Reshaping a nanobody against the ImqB carrier domain

A phenylalanine on a short helix marks the site considered here, on the carrier domain of the nonribosomal peptide synthetase ImqB from Aspergillus flavus. The binder is a nanobody that gathers loop and framework side chains around this ring. All structures and binding outcomes here are computed by a model, not measured.

Target sequence: AIATPKEEKLQKIWADALGVKSIQAEDNFFTIGGDSIAAMRLVGLARDQGLLLSVADIFQRPRLYEMAEKAAETG

Starting nanobody: EVQLVESGGGLVQAGGSLRLSCAASGSISSVVIRGWYRQAPGKQRVVVASIFSDGMIFYSNSVKGRFTISRDNAKNTVYLQMNSLKPEDTAVYYCWLLLKSDTEYWGQGTQVTVSS

In silico complex, binder last:
């Protein structure tokens, strides 16, 4: 289950980037529909919401909970 | 079960080239991504390049313009052409495969050493 505010924020960003309704904390971005285009869109959407991620970060931490841990908040 | 076997590593002088290969054995279905990671001594394993099932490609900034990933689906093989090699490219290179089932496979690693 989604456990933190950052995970909740990132869940909504994933939903927007992927067009999916149900996202679990353990889901892997790439196996639930993410591709290279979705990854680039996610980086942009995250930045608009004050989260810093790179595409490399998504490859290295592709699960929602891991990605939330990696994402740095800006201001 | 899938096994990934890398080949093509070795010792090369700076400015040189190497071509890595990664053959997949066994039955592969529903591949999402294939790619290459590397791990330098004392550092974390990091992504180098990947190719998605639809043909879209990602390169890390450190290798963009110098490395080229490609695949031969008939041979179940991915390749990494490494040009203009630098000492900082020295690492164990691992090929990697992710299936739709969320199963991933890693090769044994092949050493690439770039001397100055």
């Amino acid at each position: 289950a989604i456990a933190t505010p950052k995970e909740e924020k990132l869940q909504k960003i994933w939903a927007d980037a992927l067009g999916v309704k149900s996202i679990q904390a353990e889901d892997n971005f790439f196996t639930i529909g993410g591709d290279s285009i979705a990854a680039m869109r996610l980086v942009g959407l995250a930045r608009d919401q004050g989260l810093l991620l790179s595409v490399a970060d998504i490859f290295q931490r592709p699960r929602l909970y891991e990605m939330a841990e990696k994402a740095a908040e800006t201001g | 079960e899938v096994q990934l076997v890398e080949s093509g590593g070795g010792l090369v002088q700076a400015g040189g080239s190497l071509r890595l290969s990664c053959a997949a054995s066994g039955s592969i279905s529903s591949v999402v991504i294939r790619g290459w990671y590397r791990q330098a001594p004392g550092k974390q394993r990091v992504v180098v390049a990947s190719i998605f099932s639809d043909g879209m490609i990602f390169y890390s900034n450190s290798v963009k313009g110098r490395f080229t990933i490609s695949r031969d689906n008939a041979k179940n093989t991915v390749y990494l052409q490494m040009n203009s090699l630098k000492p900082e490219d020295t690492a164990v290179y691992y090929c990697w495969l992710l299936l739709k089932s969320d199963t991933e496979y890693w090769g044994q690693g092949t050493q690439v050493t770039v001397s100055s």

Residues are numbered sequentially along each chain, not by an antibody scheme. The central ring is target F59, surrounded by binder I33, V47, S50, F52, F58 and W96. Target F30 extends this nonpolar surface and meets binder V32, I33 and F52. At the polar rim, binder D102 pairs with target R63, and binder D54 lies near target D35. Each round makes one or more swaps in the parent sequence, meaning the best design so far, and is compared with it.

1. I33Q/F52H/W96M/D102N is predicted to weaken binding. In the parent, I33 and F52 cover both target phenylalanines, W96 leans on target F59, and D102 forms the salt bridge to target R63. The variant has no reliable placement on the target. Reducing nonpolar surface and removing a charge could both hurt, but the four swaps cannot be judged separately here.

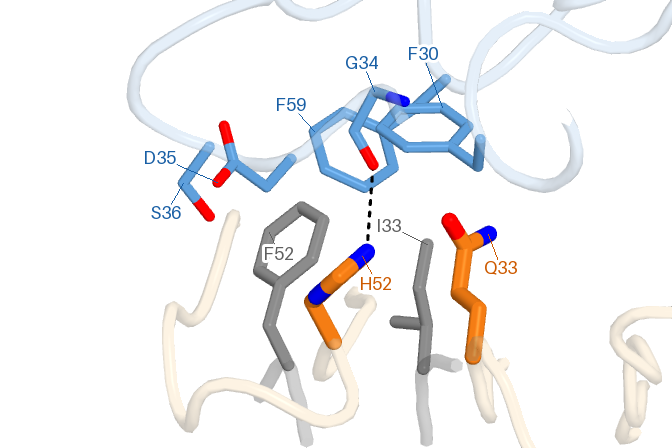
Binder swaps F52H and I33Q beside target F30, D35, S36 and F59, with old side chains gray, new ones orange and target residues blue. These views use one predicted model apiece and draw its polar contacts as dashes; the text counts only contacts that most of the models share.

2. D102L, in CDR3, leaves predicted affinity about the same, and the parent is kept. The aspartate hydrogen-bonds to target N28, rests against T31 and pairs with R63. With leucine, the nanobody docks differently, and the new side chain meets target D16 and L45. Since the two arrangements differ, the tie does not show that the aspartate is dispensable at the original site.

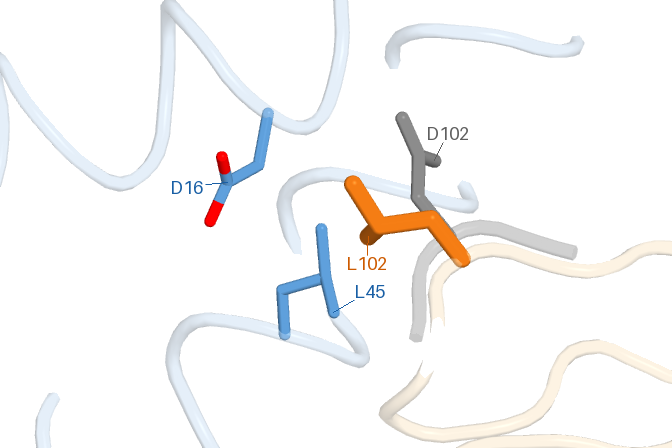
D102L with target D16 and L45, the earlier binder superimposed on the new pose.

3. With F52H alone, predicted affinity falls. This CDR2 phenylalanine spans target F30, D35, S36 and F59, and the histidine variant finds no dependable binding position. A smaller, more polar ring is probably a poorer partner for the two target phenylalanines.

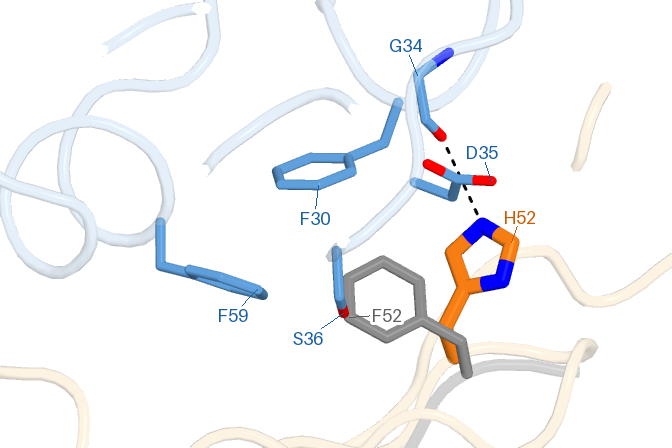
F52H among target F30, G34, D35, S36 and F59.

4. The V32M variant is predicted to bind more weakly. The CDR1 valine sits against target F30, whereas the methionine complex is too uncertain to interpret. Both side chains are nonpolar, so the compact shape of valine may suit this spot better than a long, flexible chain.

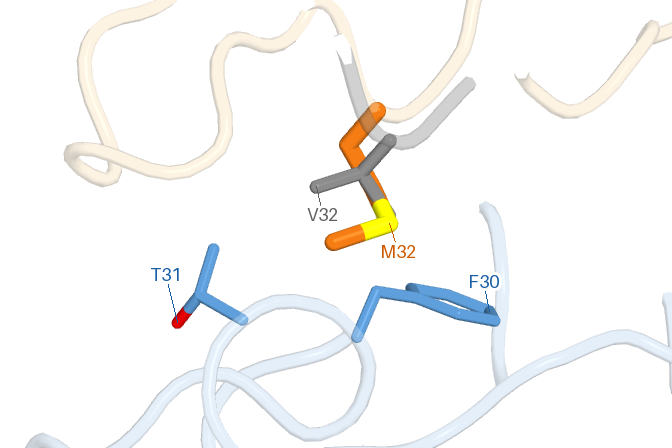
V32M next to target F30 and T31.

5. L98Y lowers predicted affinity. The CDR3 leucine lies against target T31, and no convincing complex emerges with tyrosine. A rigid, larger ring may be hard to fit beside the threonine, though there are no new contacts to confirm that.

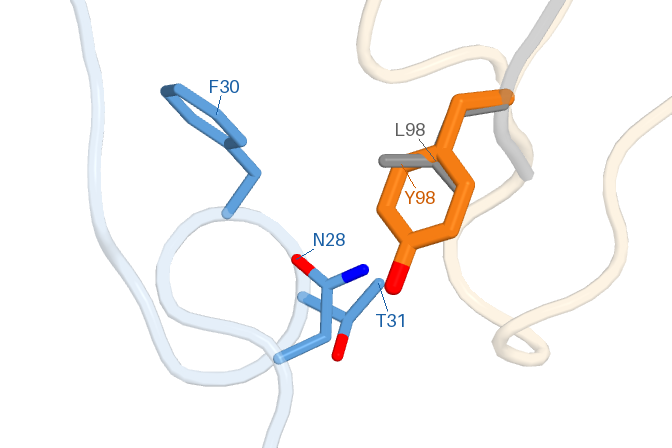
L98Y with target N28, F30 and T31, the variant superimposed on the earlier design's pose.

6. M56T is predicted to strengthen binding and enters the parent sequence. The CDR2 methionine rests on target I37, while the shorter threonine only grazes target S36. These contacts do not explain the gain, although a small polar residue may be easier to accommodate at this edge of the site.

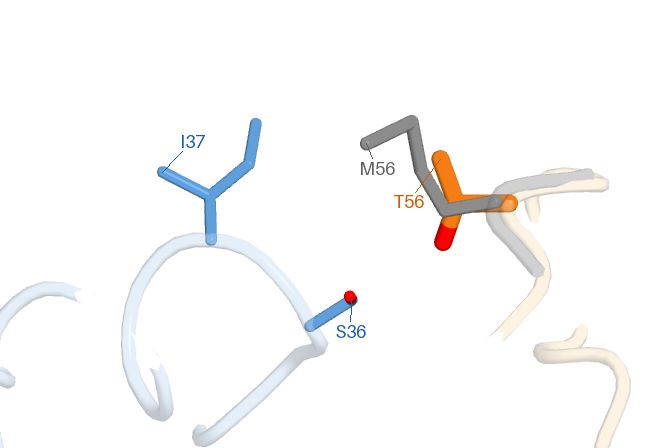
M56T beside target S36 and I37.

7. With V32T, predicted affinity falls sharply. Threonine keeps the branched shape of valine but puts a hydroxyl in place of a methyl group, at a position that touches target F30. The variant cannot be placed reliably. Together with round 4, this suggests that position 32 needs to be both compact and nonpolar.

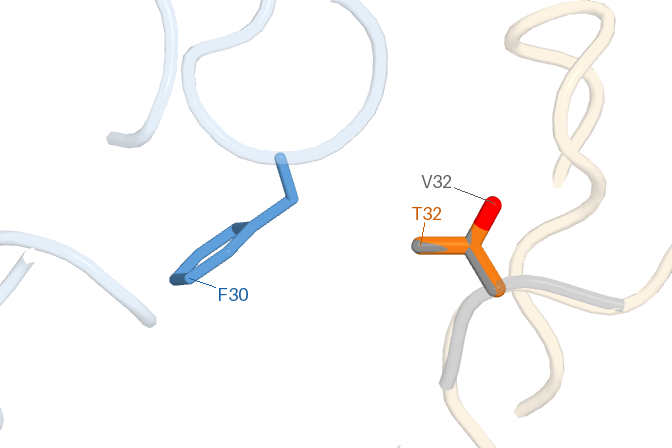
V32T next to target F30.

8. F58Y/L98I/L99I/K100L is predicted to bind much more weakly. In the parent, F58 of CDR2 covers target V55, A56 and F59. In CDR3, L98 presses on target T31, which L99 and K100 only brush. No trustworthy arrangement is found for the variant. A hydroxyl added at a nonpolar patch or a reshaped CDR3 could be responsible, but no swap is isolated.

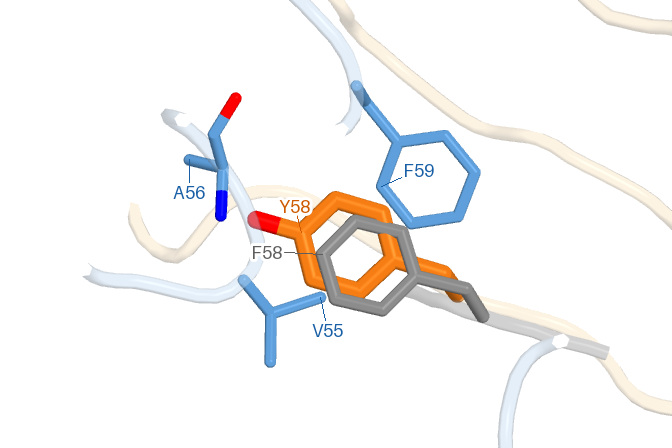
F58Y with target V55, A56 and F59.

9. Predicted affinity rises with D54R, which is carried forward. The CDR2 aspartate sits close to target D35, putting two negative charges together. The arginine makes no lasting contact here, and packing is lost between binder I33 and target F59 and between binder V47 and target Q60. The likely benefit is therefore relief of repulsion, which needs no new bond.

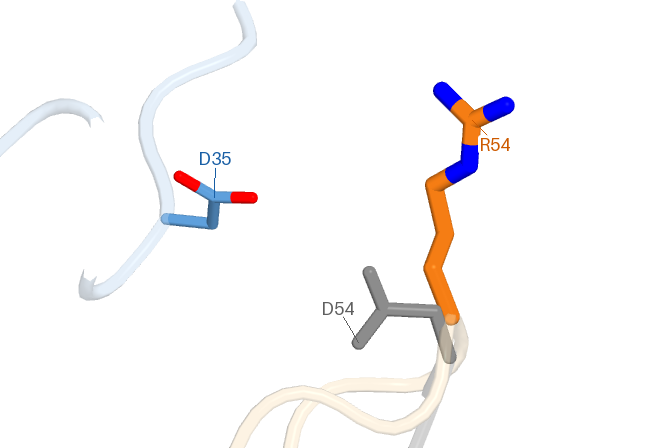
D54R near target D35.

10. L98W/D102Y is predicted to weaken binding greatly. Both original residues touch target T31, and D102 also bonds to target N28 and R63. With two bulky aromatics in their place, the nanobody has no well-defined position. Crowding and loss of the salt bridge are both plausible causes.

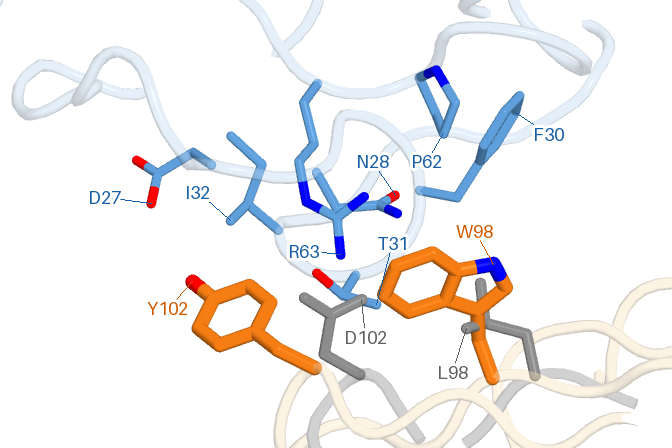
D102Y and L98W with target residues including N28, F30, T31 and R63.

11. T56S/L99K is predicted to bind more tightly and becomes the parent sequence. T56, which by now rests on target I37, gives way to a serine that hydrogen-bonds to target S36. Position 99 only skims target T31 as either leucine or lysine, and binder V32 loses its contact with target F30. The new hydrogen bond is a tempting explanation, but the lysine may contribute too.

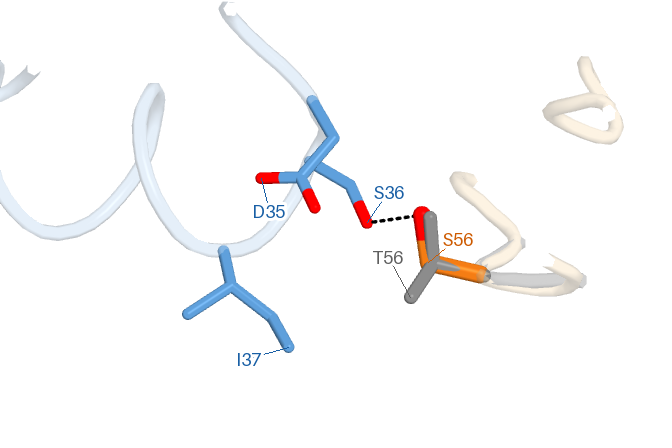
T56S beside target D35, S36 and I37.

12. R54S raises predicted affinity and is kept. Where arginine only brushes target G33, serine hydrogen-bonds to target D35. Neighbouring binder S56 gains hydrogen bonds to target D35 and the S36 backbone, plus contact with I37, although binder V47 loses its backbone bond to target Q60. The small side chain seems to let CDR2 settle against this polar stretch.

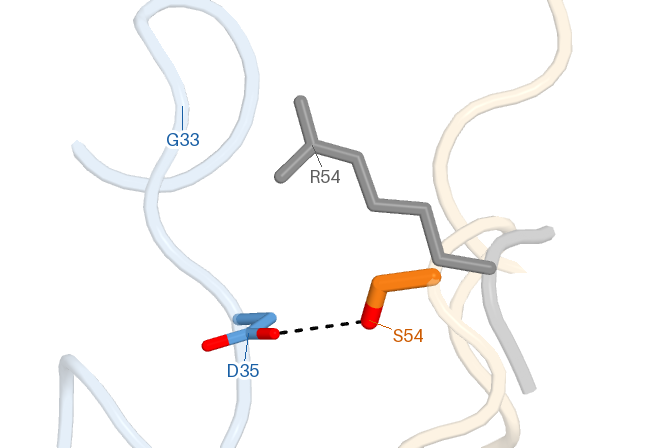
R54S with target G33 and D35.

13. I57T is predicted to weaken binding. The backbone of this CDR2 isoleucine hydrogen-bonds to target S36, which the threonine scarcely reaches. Binder S54 and S56 lose their bonds to target D35, and S56 also loses its bond to the target S36 backbone. Contacts gained elsewhere with target F59 and Q60 apparently do not compensate.

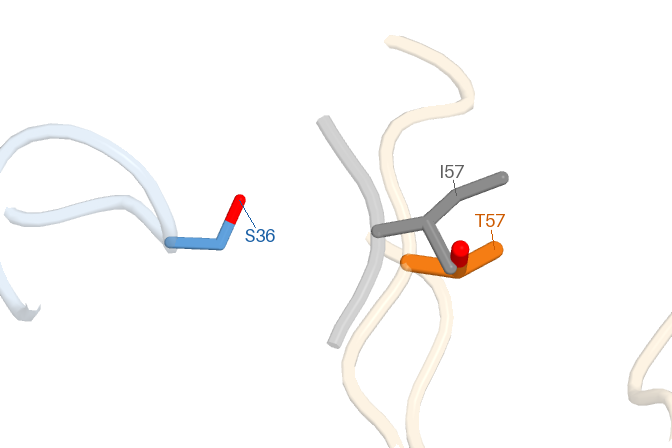
I57T next to target S36.

14. With I57V, predicted affinity also falls. Valine preserves the backbone bond to target S36, yet binder S56 lets go of target D35, the S36 backbone and I37. Both smaller replacements disturb the same neighbour, which suggests that isoleucine helps position the serine-bearing loop in this parent.

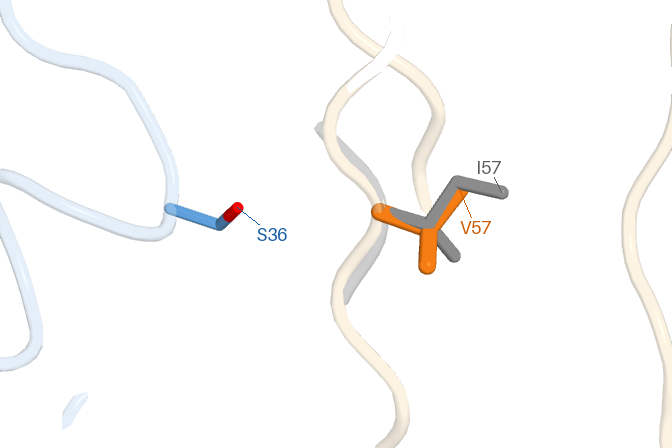
I57V next to target S36.

15. F52H, now made in the current parent, is again predicted to bind more weakly. This time the contacts can be read. Histidine hydrogen-bonds to the backbone of target G34 and still touches D35, but gives up F30, S36 and F59, while framework contacts with target Q60 rearrange. The hydrogen bond seems a poor trade for the aromatic packing.

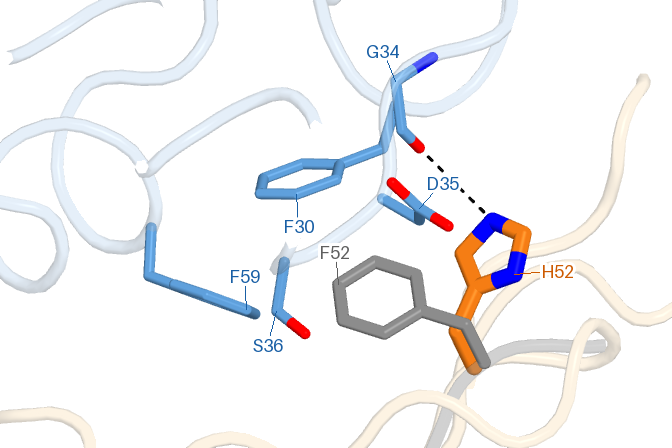
F52H with target F30, G34, D35, S36 and F59.

16. F52W lowers predicted affinity. Tryptophan keeps all the partners of phenylalanine and adds a hydrogen bond to the target G34 backbone, and binder I33 and L98 gain contact with target F59 and F30, respectively. However, binder S54 and S56 lose their bonds to target D35, and S56 its bond to the target S36 backbone. The larger ring may fit only at its neighbours' expense.

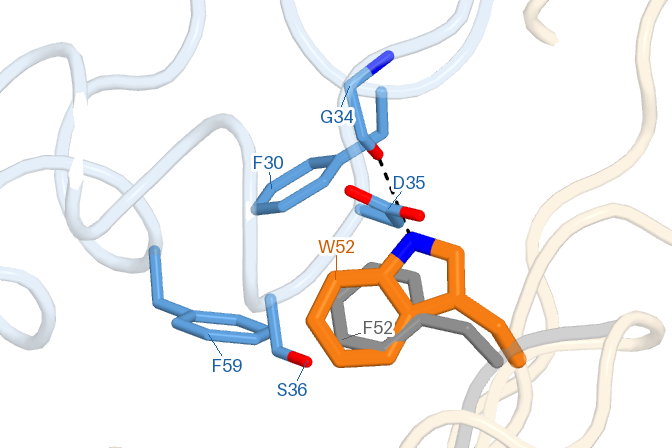
F52W among target F30, G34, D35, S36 and F59.

17. I33V/S54R/I57T/E104N is predicted to strengthen binding and becomes the parent sequence. In place of the serine's hydrogen bond, R54 lies along target D35, forms a salt bridge with it and bonds to the target G33 backbone. T57 keeps the backbone bond to target S36. Position 33 loses touch with target F30 as V32 regains it, and position 104 in CDR3 has no stable contact before or after. Binder V47 recovers its bond to target Q60, while S56 loses those to target D35 and the S36 backbone. Rounds 12 and 13 favor serine at 54 and isoleucine at 57 individually, so these swaps appear to depend on context, and none can take the credit alone.

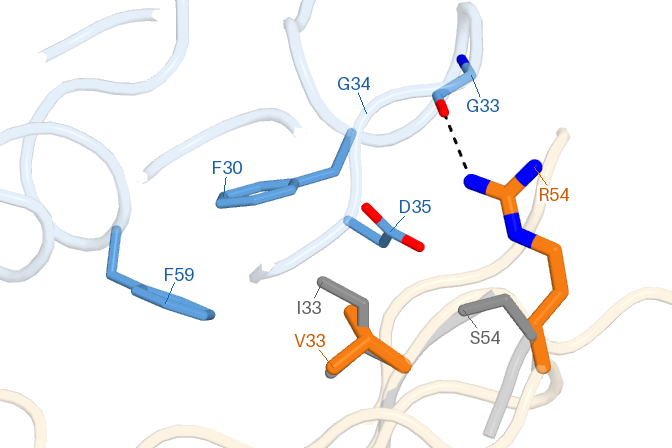
S54R and I33V with target F30, G33, G34, D35 and F59.

18. With F52H/R54T/F58M/D102Y, predicted affinity falls steeply, and the parent stands. The swaps replace two rings that flank target F59 and remove the salt bridges to target D35 and R63. The resulting complex is too uncertain to read. F52H is unfavorable alone in earlier parents, but its share of this larger loss is unknown.

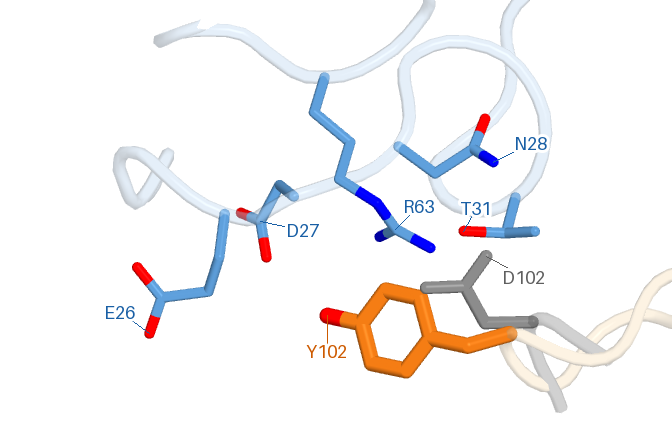
D102Y with target E26, D27, N28, T31 and R63, the variant superimposed on the earlier design's pose.

The best design overall comes from round 17. It differs from the start by I33V/D54R/M56S/I57T/L99K/E104N and is predicted to bind far more tightly, with a confidently modelled interface.

Final nanobody: EVQLVESGGGLVQAGGSLRLSCAASGSISSVVVRGWYRQAPGKQRVVVASIFSRGSTFYSNSVKGRFTISRDNAKNTVYLQMNSLKPEDTAVYYCWLLKKSDTNYWGQGTQVTVSS

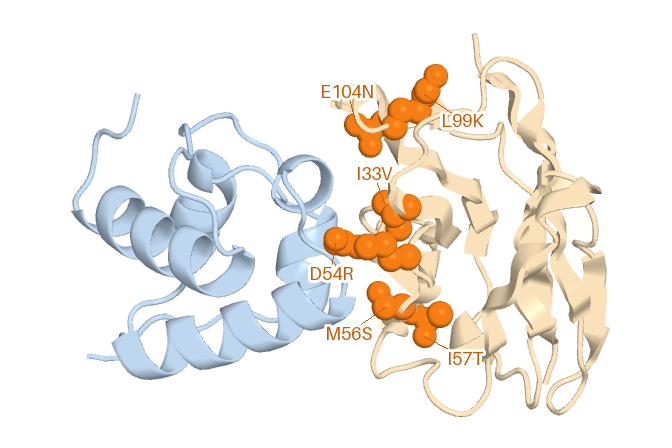
The whole final complex, with the target pale blue, the binder pale orange and the side chains that differ from the start as orange spheres.

For this target, the predictions favor a largely nonpolar cradle around F59 and F30. Binder F52, F58 and W96 supply the rings, helped by V47 and S50, while Y37 bonds to the target F59 backbone and V46 and V47 meet target Q60. Position 52 does best as phenylalanine, ahead of histidine and tryptophan, and position 32 as valine, ahead of methionine and threonine. F58 and W96 are never swapped alone, so the case for them rests mainly on their contacts.

Along target G33 to I37, the predictions favor polar CDR2 residues that work together. Position 54 suits a partner for target D35, either serine or arginine depending on the surrounding sequence. Position 56 suits a small hydroxyl side chain, and position 57 bonds through its backbone, with threonine favored only in combination. On the CDR3 side, the favored design keeps leucine at 98 against target T31 and aspartate at 102 facing target N28 and R63. The predictions argue against a negative charge beside target D35, bulky aromatics at binder position 98, and added polarity against the two target phenylalanines.